Q: The target is an RNA-binding protein involved in rRNA processing, from Metallosphaera.

Target sequence: MERVLPSIVKHVKQVPMGRFVKSVLNEKWLVAANPNLDYSREDPTGLILLDSGGRRVGKVLDVLGPIENPLLLVEPLTREEPRGDVFLEMPRIGRKRGGKR

Starting nanobody: QVQLVESGGGSVQAGGSLRLSCAASGSTSNIVLMGWFRQAPGKEREGVAALIVRKGSAYYANSVKGRFTVSLDNAKNTVYLQMNSLKPEDTALYYCAAYVLFLLGQTLPDITDYWGQGTQVTVSA

Predicted structure:
Amino acid sequence: MERVLPSIVKHVKQVPMGRFVKSVLNEKWLVAANPNLDYSREDPTGLILLDSGGRRVGKVLDVLGPIENPLLLVEPLTREEPRGDVFLEMPRIGRKRGGKR
Amino acid sequence: QVQLVESGGGSVQAGGSLRLSCAASGSTSNIVLMGWFRQAPGKEREGVAALIVRKGSAYYANSVKGRFTVSLDNAKNTVYLQMNSLKPEDTALYYCAAYVLFLLGQTLPDITDYWGQGTQVTVSA
Repeated sequence: MERVLPSIVKHVKQVPMGRFVKSVLNEKWLVAANPNLDYSREDPTGLILLDSGGRRVGKVLDVLGPIENPLLLVEPLTREEPRGDVFLEMPRIGRKRGGKR
Repeated sequence: QVQLVESGGGSVQAGGSLRLSCAASGSTSNIVLMGWFRQAPGKEREGVAALIVRKGSAYYANSVKGRFTVSLDNAKNTVYLQMNSLKPEDTALYYCAAYVLFLLGQTLPDITDYWGQGTQVTVSA
């Protein structure tokens, strides 16, 4: 049973990120991040990564690397690294407000 | 091409302290993570502590939280591991590692890891 706030268009948004790059440290992952996002304005720390089927596969611990080739440090939520593209699960509040254009 | 040289290992009694150093040289500008690992005889190598170079954010294994501190001196390209309240189970060969970002090809970054030779830490009861 879902609640819909009157002023918000509900829709779970998945932001394309990239792919698994390498296992590092104590079984953390480095995942390529979308270079077109401004991580100083939209900090993904603490947000969940999804696979193409919507399964939660990881939790973002931090953002690193140069601006043009950003990486996510990820805590795995599954035993196996994701095989395809991963997506950032965005909070739906205020994300799709207004028309599509 | 990154070279890592660890130092500061030795023998100490339980409850004591040691400070390990890892000096990085070579092409160090693209190091994104540095960390400490350890391997005791007959055991698999395990992560101990790590640091995101540009941010200084640190991460620790549960077994060392509150006792070990990782830090970085950017001027010397040197990462440190301060080990306090040492226990016999901390006895191991300690390795420094650096993860370096390389931009090979046009689509995906590549991460290469470099390792030092290790420095021995022995903690007696």

A: All structures and effects on binding discussed here are computed, not measured.

Q: After V32->T, numbering sequentially along each chain, how well does this nanobody bind?

A: Probably less well than before. In CDR1, V32 rests against the target's L64, while threonine only grazes it. The two side chains are similar in size, so the likely problem is a polar hydroxyl replacing a methyl beside a hydrophobic partner. The starting design remains the incumbent.

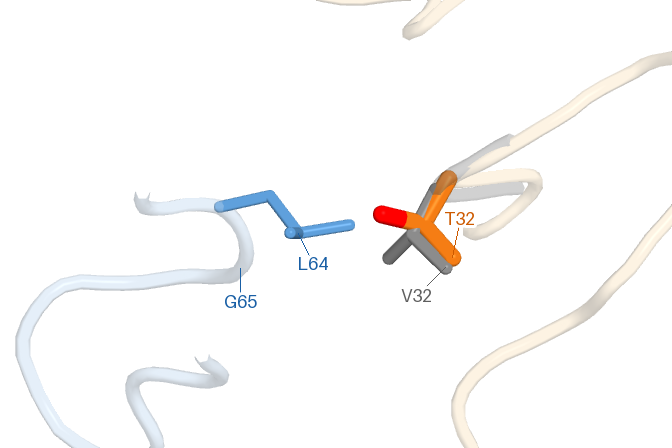
V32->T beside target L64 and G65, with the old side chain gray, the new one orange and target residues blue. Here and below, any dashes link polar atoms that lie close in one sampled model; a bond that most other predictions lack is treated as absent in the text.

Q: Is V32->L something I'd regret ordering, binding-wise?

A: No, it is predicted to improve binding. Leucine meets target L64 just as valine does, so the contacts alone don't explain the gain, though a longer hydrocarbon side chain may fill the space better. This variant becomes the incumbent.

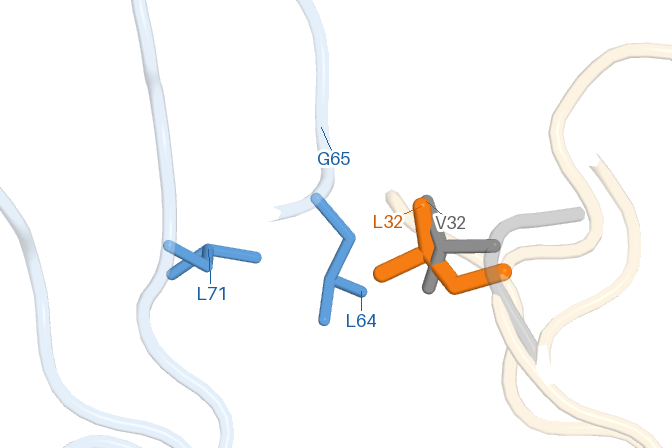
V32->L with target L64, G65 and L71.

Q: Should I prioritize K55->Q when choosing which binders to make?

A: No particular reason; predicted binding is about the same. K55 in CDR2 forms a salt bridge with target D62 and a hydrogen bond to the backbone of V63. Glutamine keeps the backbone bond and hydrogen-bonds to D62, while binder P109 picks up target V21. A neutral donor seems adequate here, but the incumbent keeps K55.

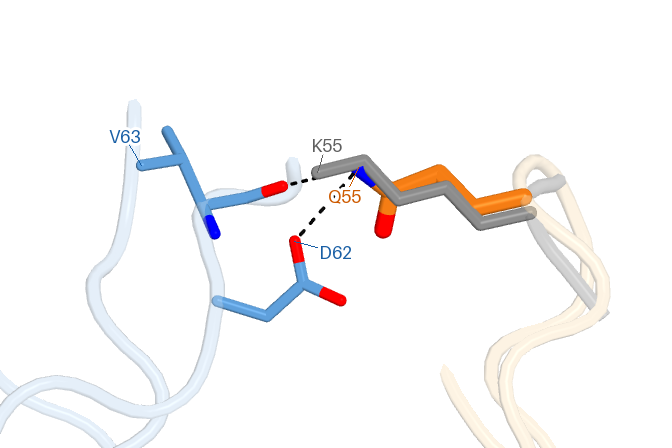
K55->Q next to target D62 and V63.

Q: If Y99->I were the only difference from the incumbent, would binding remain the same?

A: No, it is expected to decrease sharply. Y99 in CDR3 lies against target K22 and V24 and hydrogen-bonds to the backbone of L25. Isoleucine touches V24 and L25 but cannot make that bond, and the nanobody shifts. Despite new contacts elsewhere, binder L33 loses target V24 and L30, and binder A50 loses target L25. The tyrosine appears to help seat the whole interface.

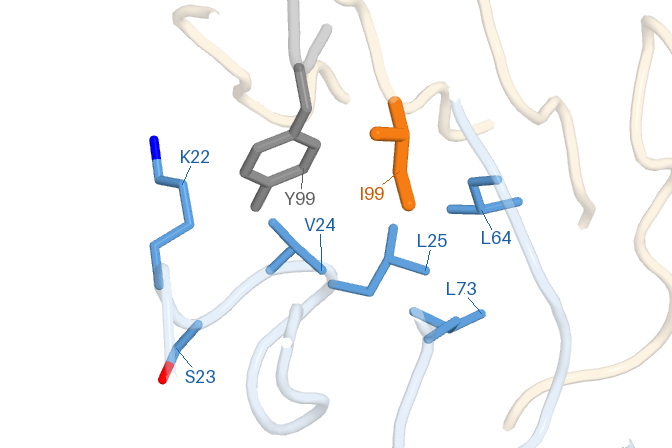
Y99->I among target residues including K22, V24 and L25.

Q: After Y59->F/I111->Y, how well does the nanobody bind?

A: Probably far less well. In the incumbent, Y59 in CDR2 touches target L73, and I111 in CDR3 nestles against target V21, K22 and L30. The variant cannot be placed reliably, so its contacts are unknown. Tyrosine may be too bulky at 111, but the effects of the two mutations can't be separated.

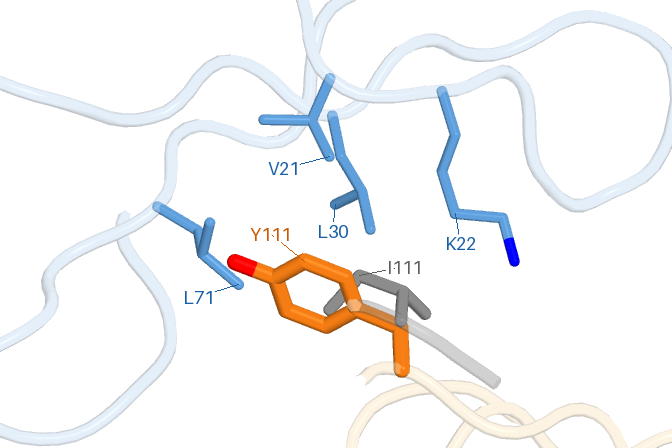
The I111->Y mutation of this pair, with target V21, K22, L30 and L71.

Q: Would I regret ordering Y99->F?

A: Probably; modelled binding gets worse. Phenylalanine keeps the ring against target K22 and V24 but lacks the hydroxyl that bonds to the L25 backbone. Binder L32 also loses target L64. The drop is smaller than with isoleucine, which suggests that both ring and hydroxyl contribute.

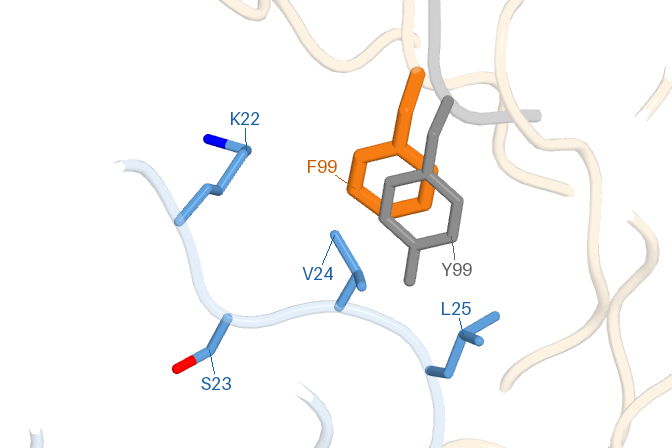
Y99->F alongside target K22, S23, V24 and L25.

Q: Does I111->P deserve priority?

A: No, deprioritize it; predicted binding falls steeply. Proline keeps target L30, reaches L71 and has a backbone hydrogen bond with K22, but gives up isoleucine's packing against V21 and K22. Nearby CDR3 residues find new contacts, while binder Y99 loses its bond to target L25 and binder L33 leaves target V24 and L30. Proline's rigid backbone may reshape the loop at their expense.

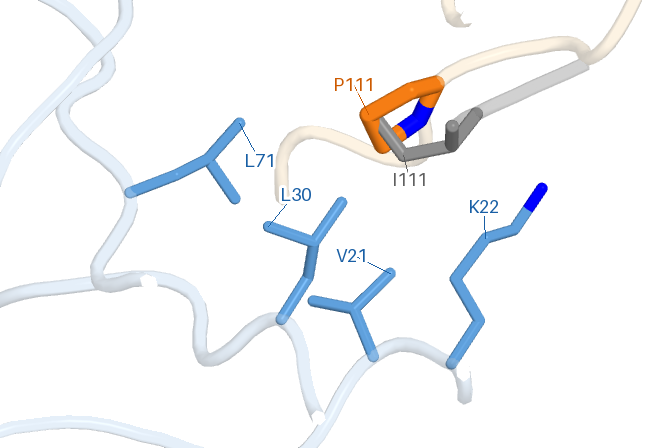
I111->P with target V21, K22, L30 and L71.

Q: With Y59->V as the only change, would binding stay the same?

A: No, it would probably decrease. Tyrosine reaches target L73, whereas the short valine merely brushes L25. Binder P109 gains target V21, but binder L33 loses target L30 and binder K55 loses its bond to target V63. Hydrophobicity without tyrosine's reach seems insufficient.

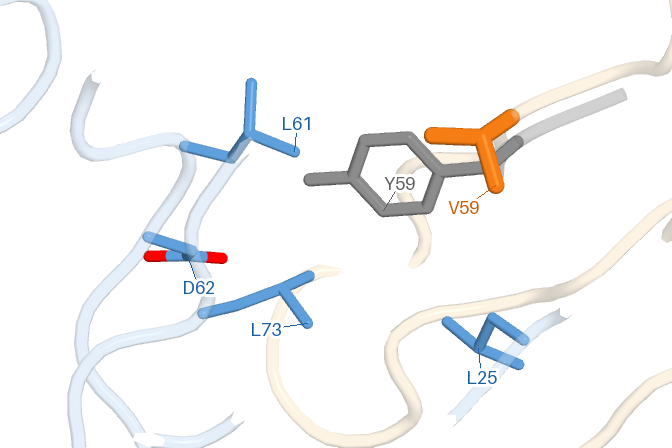
Y59->V near target L25, L61, D62 and L73.

Q: How well does the nanobody bind after L103->R/I111->S?

A: Probably much less well than before. In the incumbent's CDR3, L103 leans on target N69 and I111 on target V21, K22 and L30. No dependable binding arrangement emerges for the variant. Trading hydrophobic side chains for charged and polar ones plausibly removes useful packing, though neither mutation can be blamed alone.

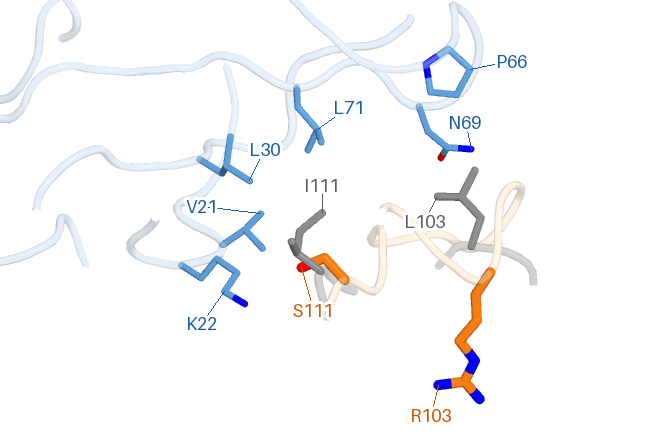
L103->R/I111->S with target residues including V21, K22, L30 and N69.

Q: Is K55->Q/Y59->A an order I'd regret?

A: Probably; computed binding gets worse. Q55 keeps the bond to the target's V63 backbone but no longer engages D62, and A59 loses target L73 without finding another steady partner. Since K55->Q alone is roughly neutral, suspicion falls on removing the tyrosine, although the two may act together.

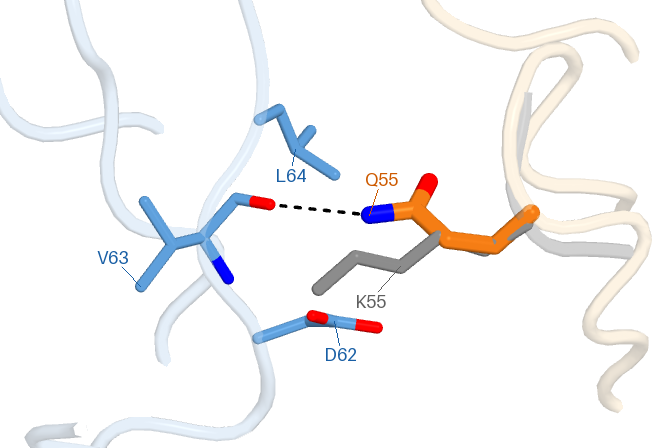
The K55->Q mutation of this pair, beside target D62, V63 and L64.

Q: Should I put L101->I high on my list?

A: No particular reason; binding is predicted to be essentially unchanged. Either side chain at this CDR3 position sits against P66 in a target loop, so that contact seems indifferent to where the chain branches. The incumbent keeps L101.

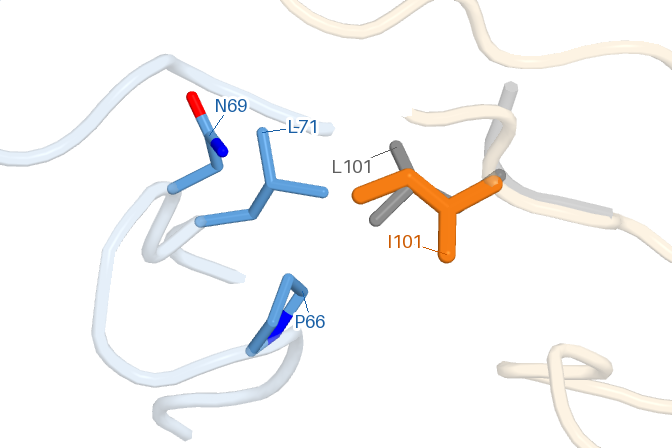
L101->I facing target P66, N69 and L71.

Q: If P109->S/D113->G were the only difference, would binding hold steady?

A: No, it is predicted to decrease. In CDR3, P109 touches target L71 and D113 forms a salt bridge with target K22. Neither replacement holds a lasting contact, and new backbone hydrogen bonds from binder Q106 and L108 to target N69 apparently don't compensate. Lost packing, lost charge pairing or a floppier loop could each contribute.

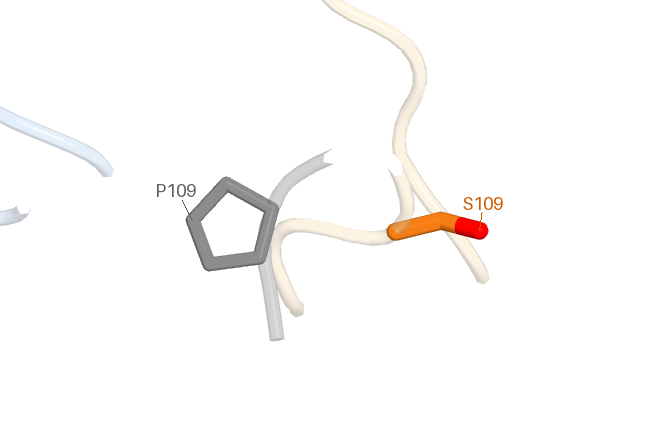
The P109->S mutation, with the old binder laid onto the new pose and no target residue near enough to draw.

Q: After Y59->N, how well does it bind?

A: Probably less well than the incumbent. Asparagine only skims target L61 and L73, whereas tyrosine packs against L73. Together with the valine and alanine variants, this suggests that smaller side chains fall short here, polar or not.

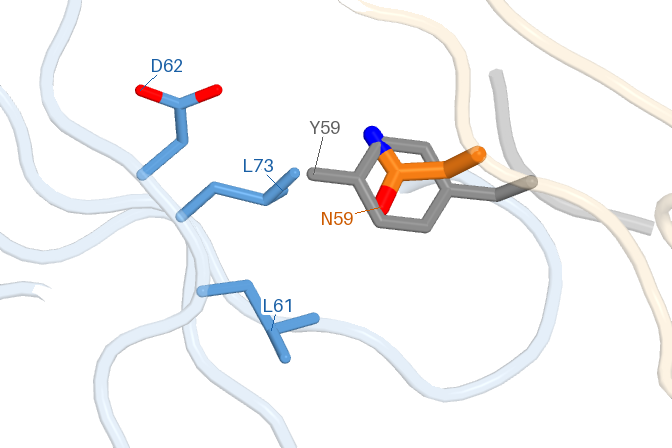
Y59->N with target L61, D62 and L73.

Q: Would I be sorry to have ordered L32->P?

A: Probably; predicted binding weakens. Proline touches target L71 but lets go of L64. Threonine also loosens the contact with L64, so holding that leucine looks like the main job of this CDR1 position.

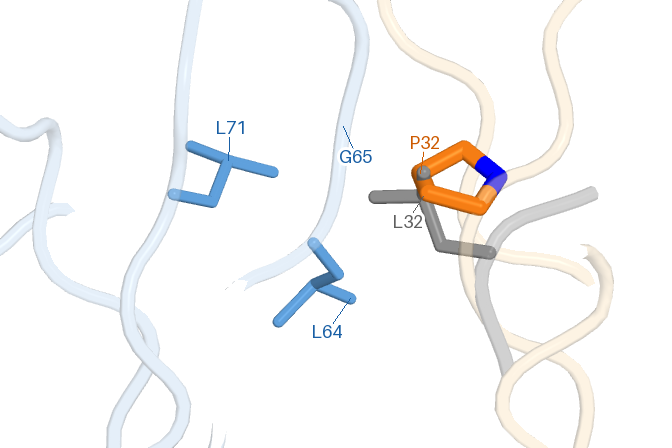
L32->P near target L64, G65 and L71.

Q: Is L101->F worth prioritizing?

A: Not especially; modelled binding stays about level. The ring keeps target P66 and adds N69 and L71, but the wider contact brings no clear benefit, and the contacts don't reveal why. The position seems tolerant of different hydrophobic shapes, and L101 stays.

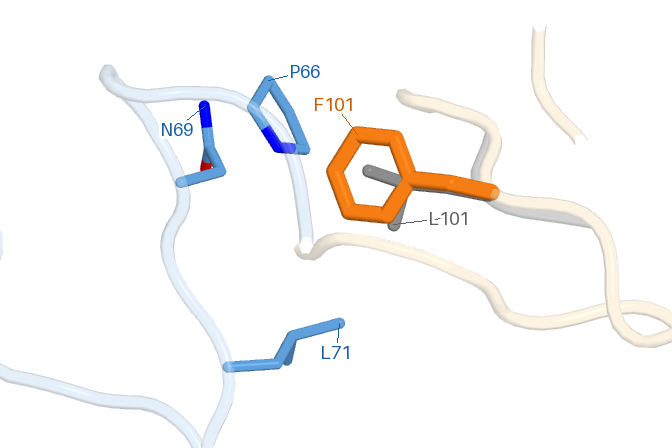
L101->F beside target P66, N69 and L71.

Q: Would binding remain the same with I111->R alone?

A: No, it is expected to decrease greatly. Isoleucine fits against target V21, K22 and L30, while the arginine variant has no trustworthy modelled position on the target. A long, positive side chain is plausibly a poor match for a hydrophobic patch bordered by a lysine.

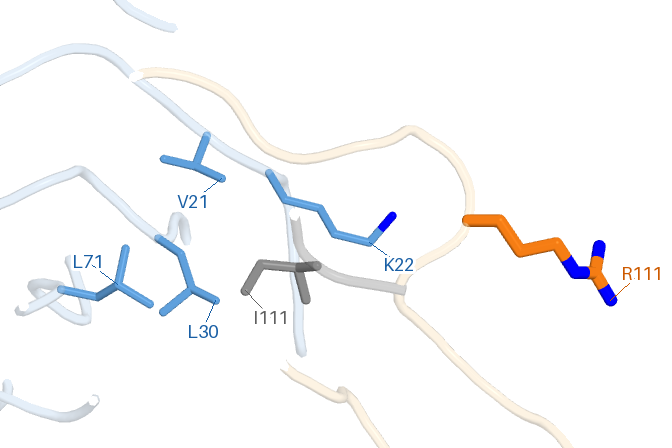
I111->R laid onto the earlier design's pose, with target V21, K22, L30 and L71.

Q: And after S57->A/I111->R, how well does it bind?

A: Probably far less well than the incumbent. There, S57 in CDR2 makes only glancing contact with target D62, and I111 covers target V21, K22 and L30. The variant's placement is again uncertain. I111->R does this by itself, so little can be learned about the alanine.

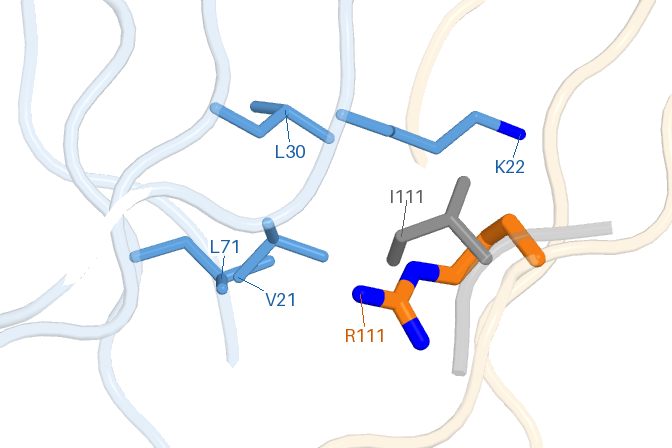
The I111->R mutation of this pair, with target V21, K22, L30 and L71.

Q: Is I111->V something I'd regret ordering?

A: No, it improves predicted binding. Valine meets the same target residues as isoleucine, V21, K22 and L30, so no new partner accounts for the gain. It stays branched and hydrophobic with one carbon fewer, and may fit a tight space more comfortably. This variant, carrying L32 and V111, becomes the incumbent.

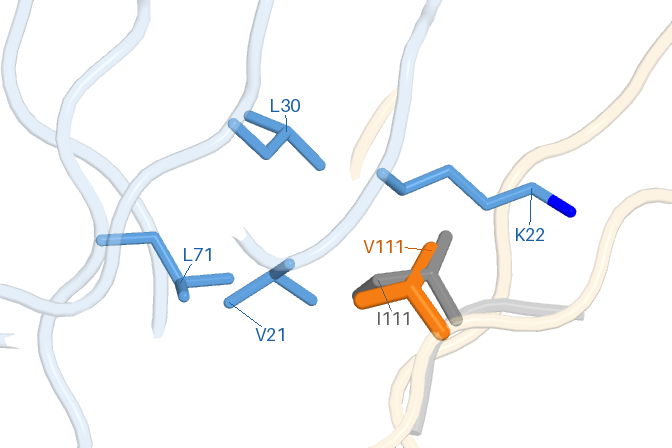
I111->V among target V21, K22, L30 and L71.

Q: Should I prioritize R54->Q/S57->H?

A: Yes, prioritize it; predicted binding rises. In CDR2, the incumbent's R54 has no stable partner, whereas Q54 hydrogen-bonds to the backbone of target G65. S57 hardly reaches target D62, whereas the larger H57 both presses against it and hydrogen-bonds to it. Binder L32 also gains target L71. Better-placed polar groups probably help, though the credit can't be divided between the mutations. Both are carried forward.

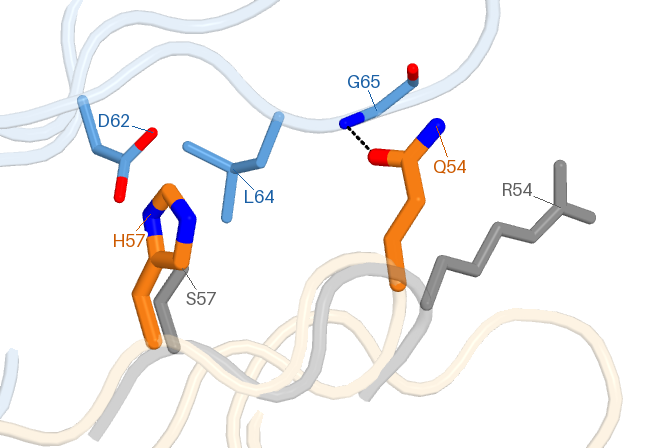
R54->Q/S57->H with target D62, L64 and G65.

Q: Which design comes out best overall?

A: The one carrying V32->L/R54->Q/S57->H/I111->V. It is predicted to bind far better than the starting nanobody, and its interface is modelled with confidence.

Final sequence: QVQLVESGGGSVQAGGSLRLSCAASGSTSNILLMGWFRQAPGKEREGVAALIVQKGHAYYANSVKGRFTVSLDNAKNTVYLQMNSLKPEDTALYYCAAYVLFLLGQTLPDVTDYWGQGTQVTVSA

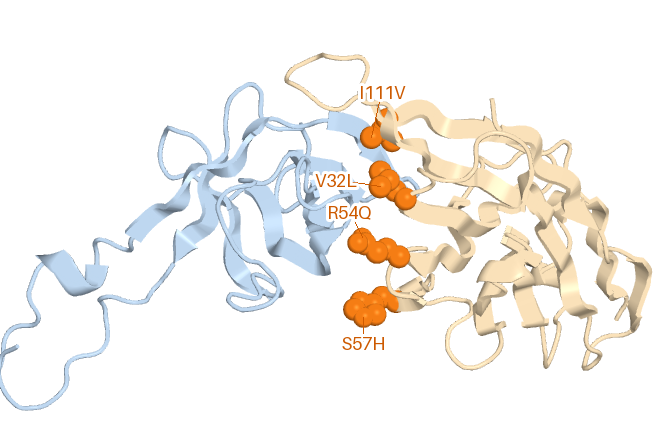
The whole final complex, with the target pale blue, the binder pale orange and side chains that differ from the start as orange spheres.

Q: What does this target want from a binder?

A: The predictions favor well-fitted hydrophobic packing on its strands, supported by hydrogen bonds to its backbone. The most sensitive binder positions tried are 111 and 99. At 111, they favor a compact, branched hydrophobic residue against target V21, K22 and L30, with valine ahead of isoleucine. At 99, they favor tyrosine, its ring on target K22 and V24 and its hydroxyl bonded to the L25 backbone.

Leucine does best at 32, against target L64, and tyrosine at 59, which in the final design meets target L61, D62 and L73. Binder L33, F37, A50 and I52 add further packing, though no variant tests them.

Around target D62, V63 and G65, the favored CDR2 offers hydrogen-bond donors: Q54 together with H57, and lysine or glutamine at 55. Position 101, against target P66, accepts leucine, isoleucine or phenylalanine about equally.

The predictions argue against arginine or proline at 111, threonine or proline at 32, smaller side chains at 59 and dropping the hydroxyl at 99. They also disfavor tyrosine or serine at 111 and the joint loss of binder P109 and D113, although that evidence comes only from paired mutations.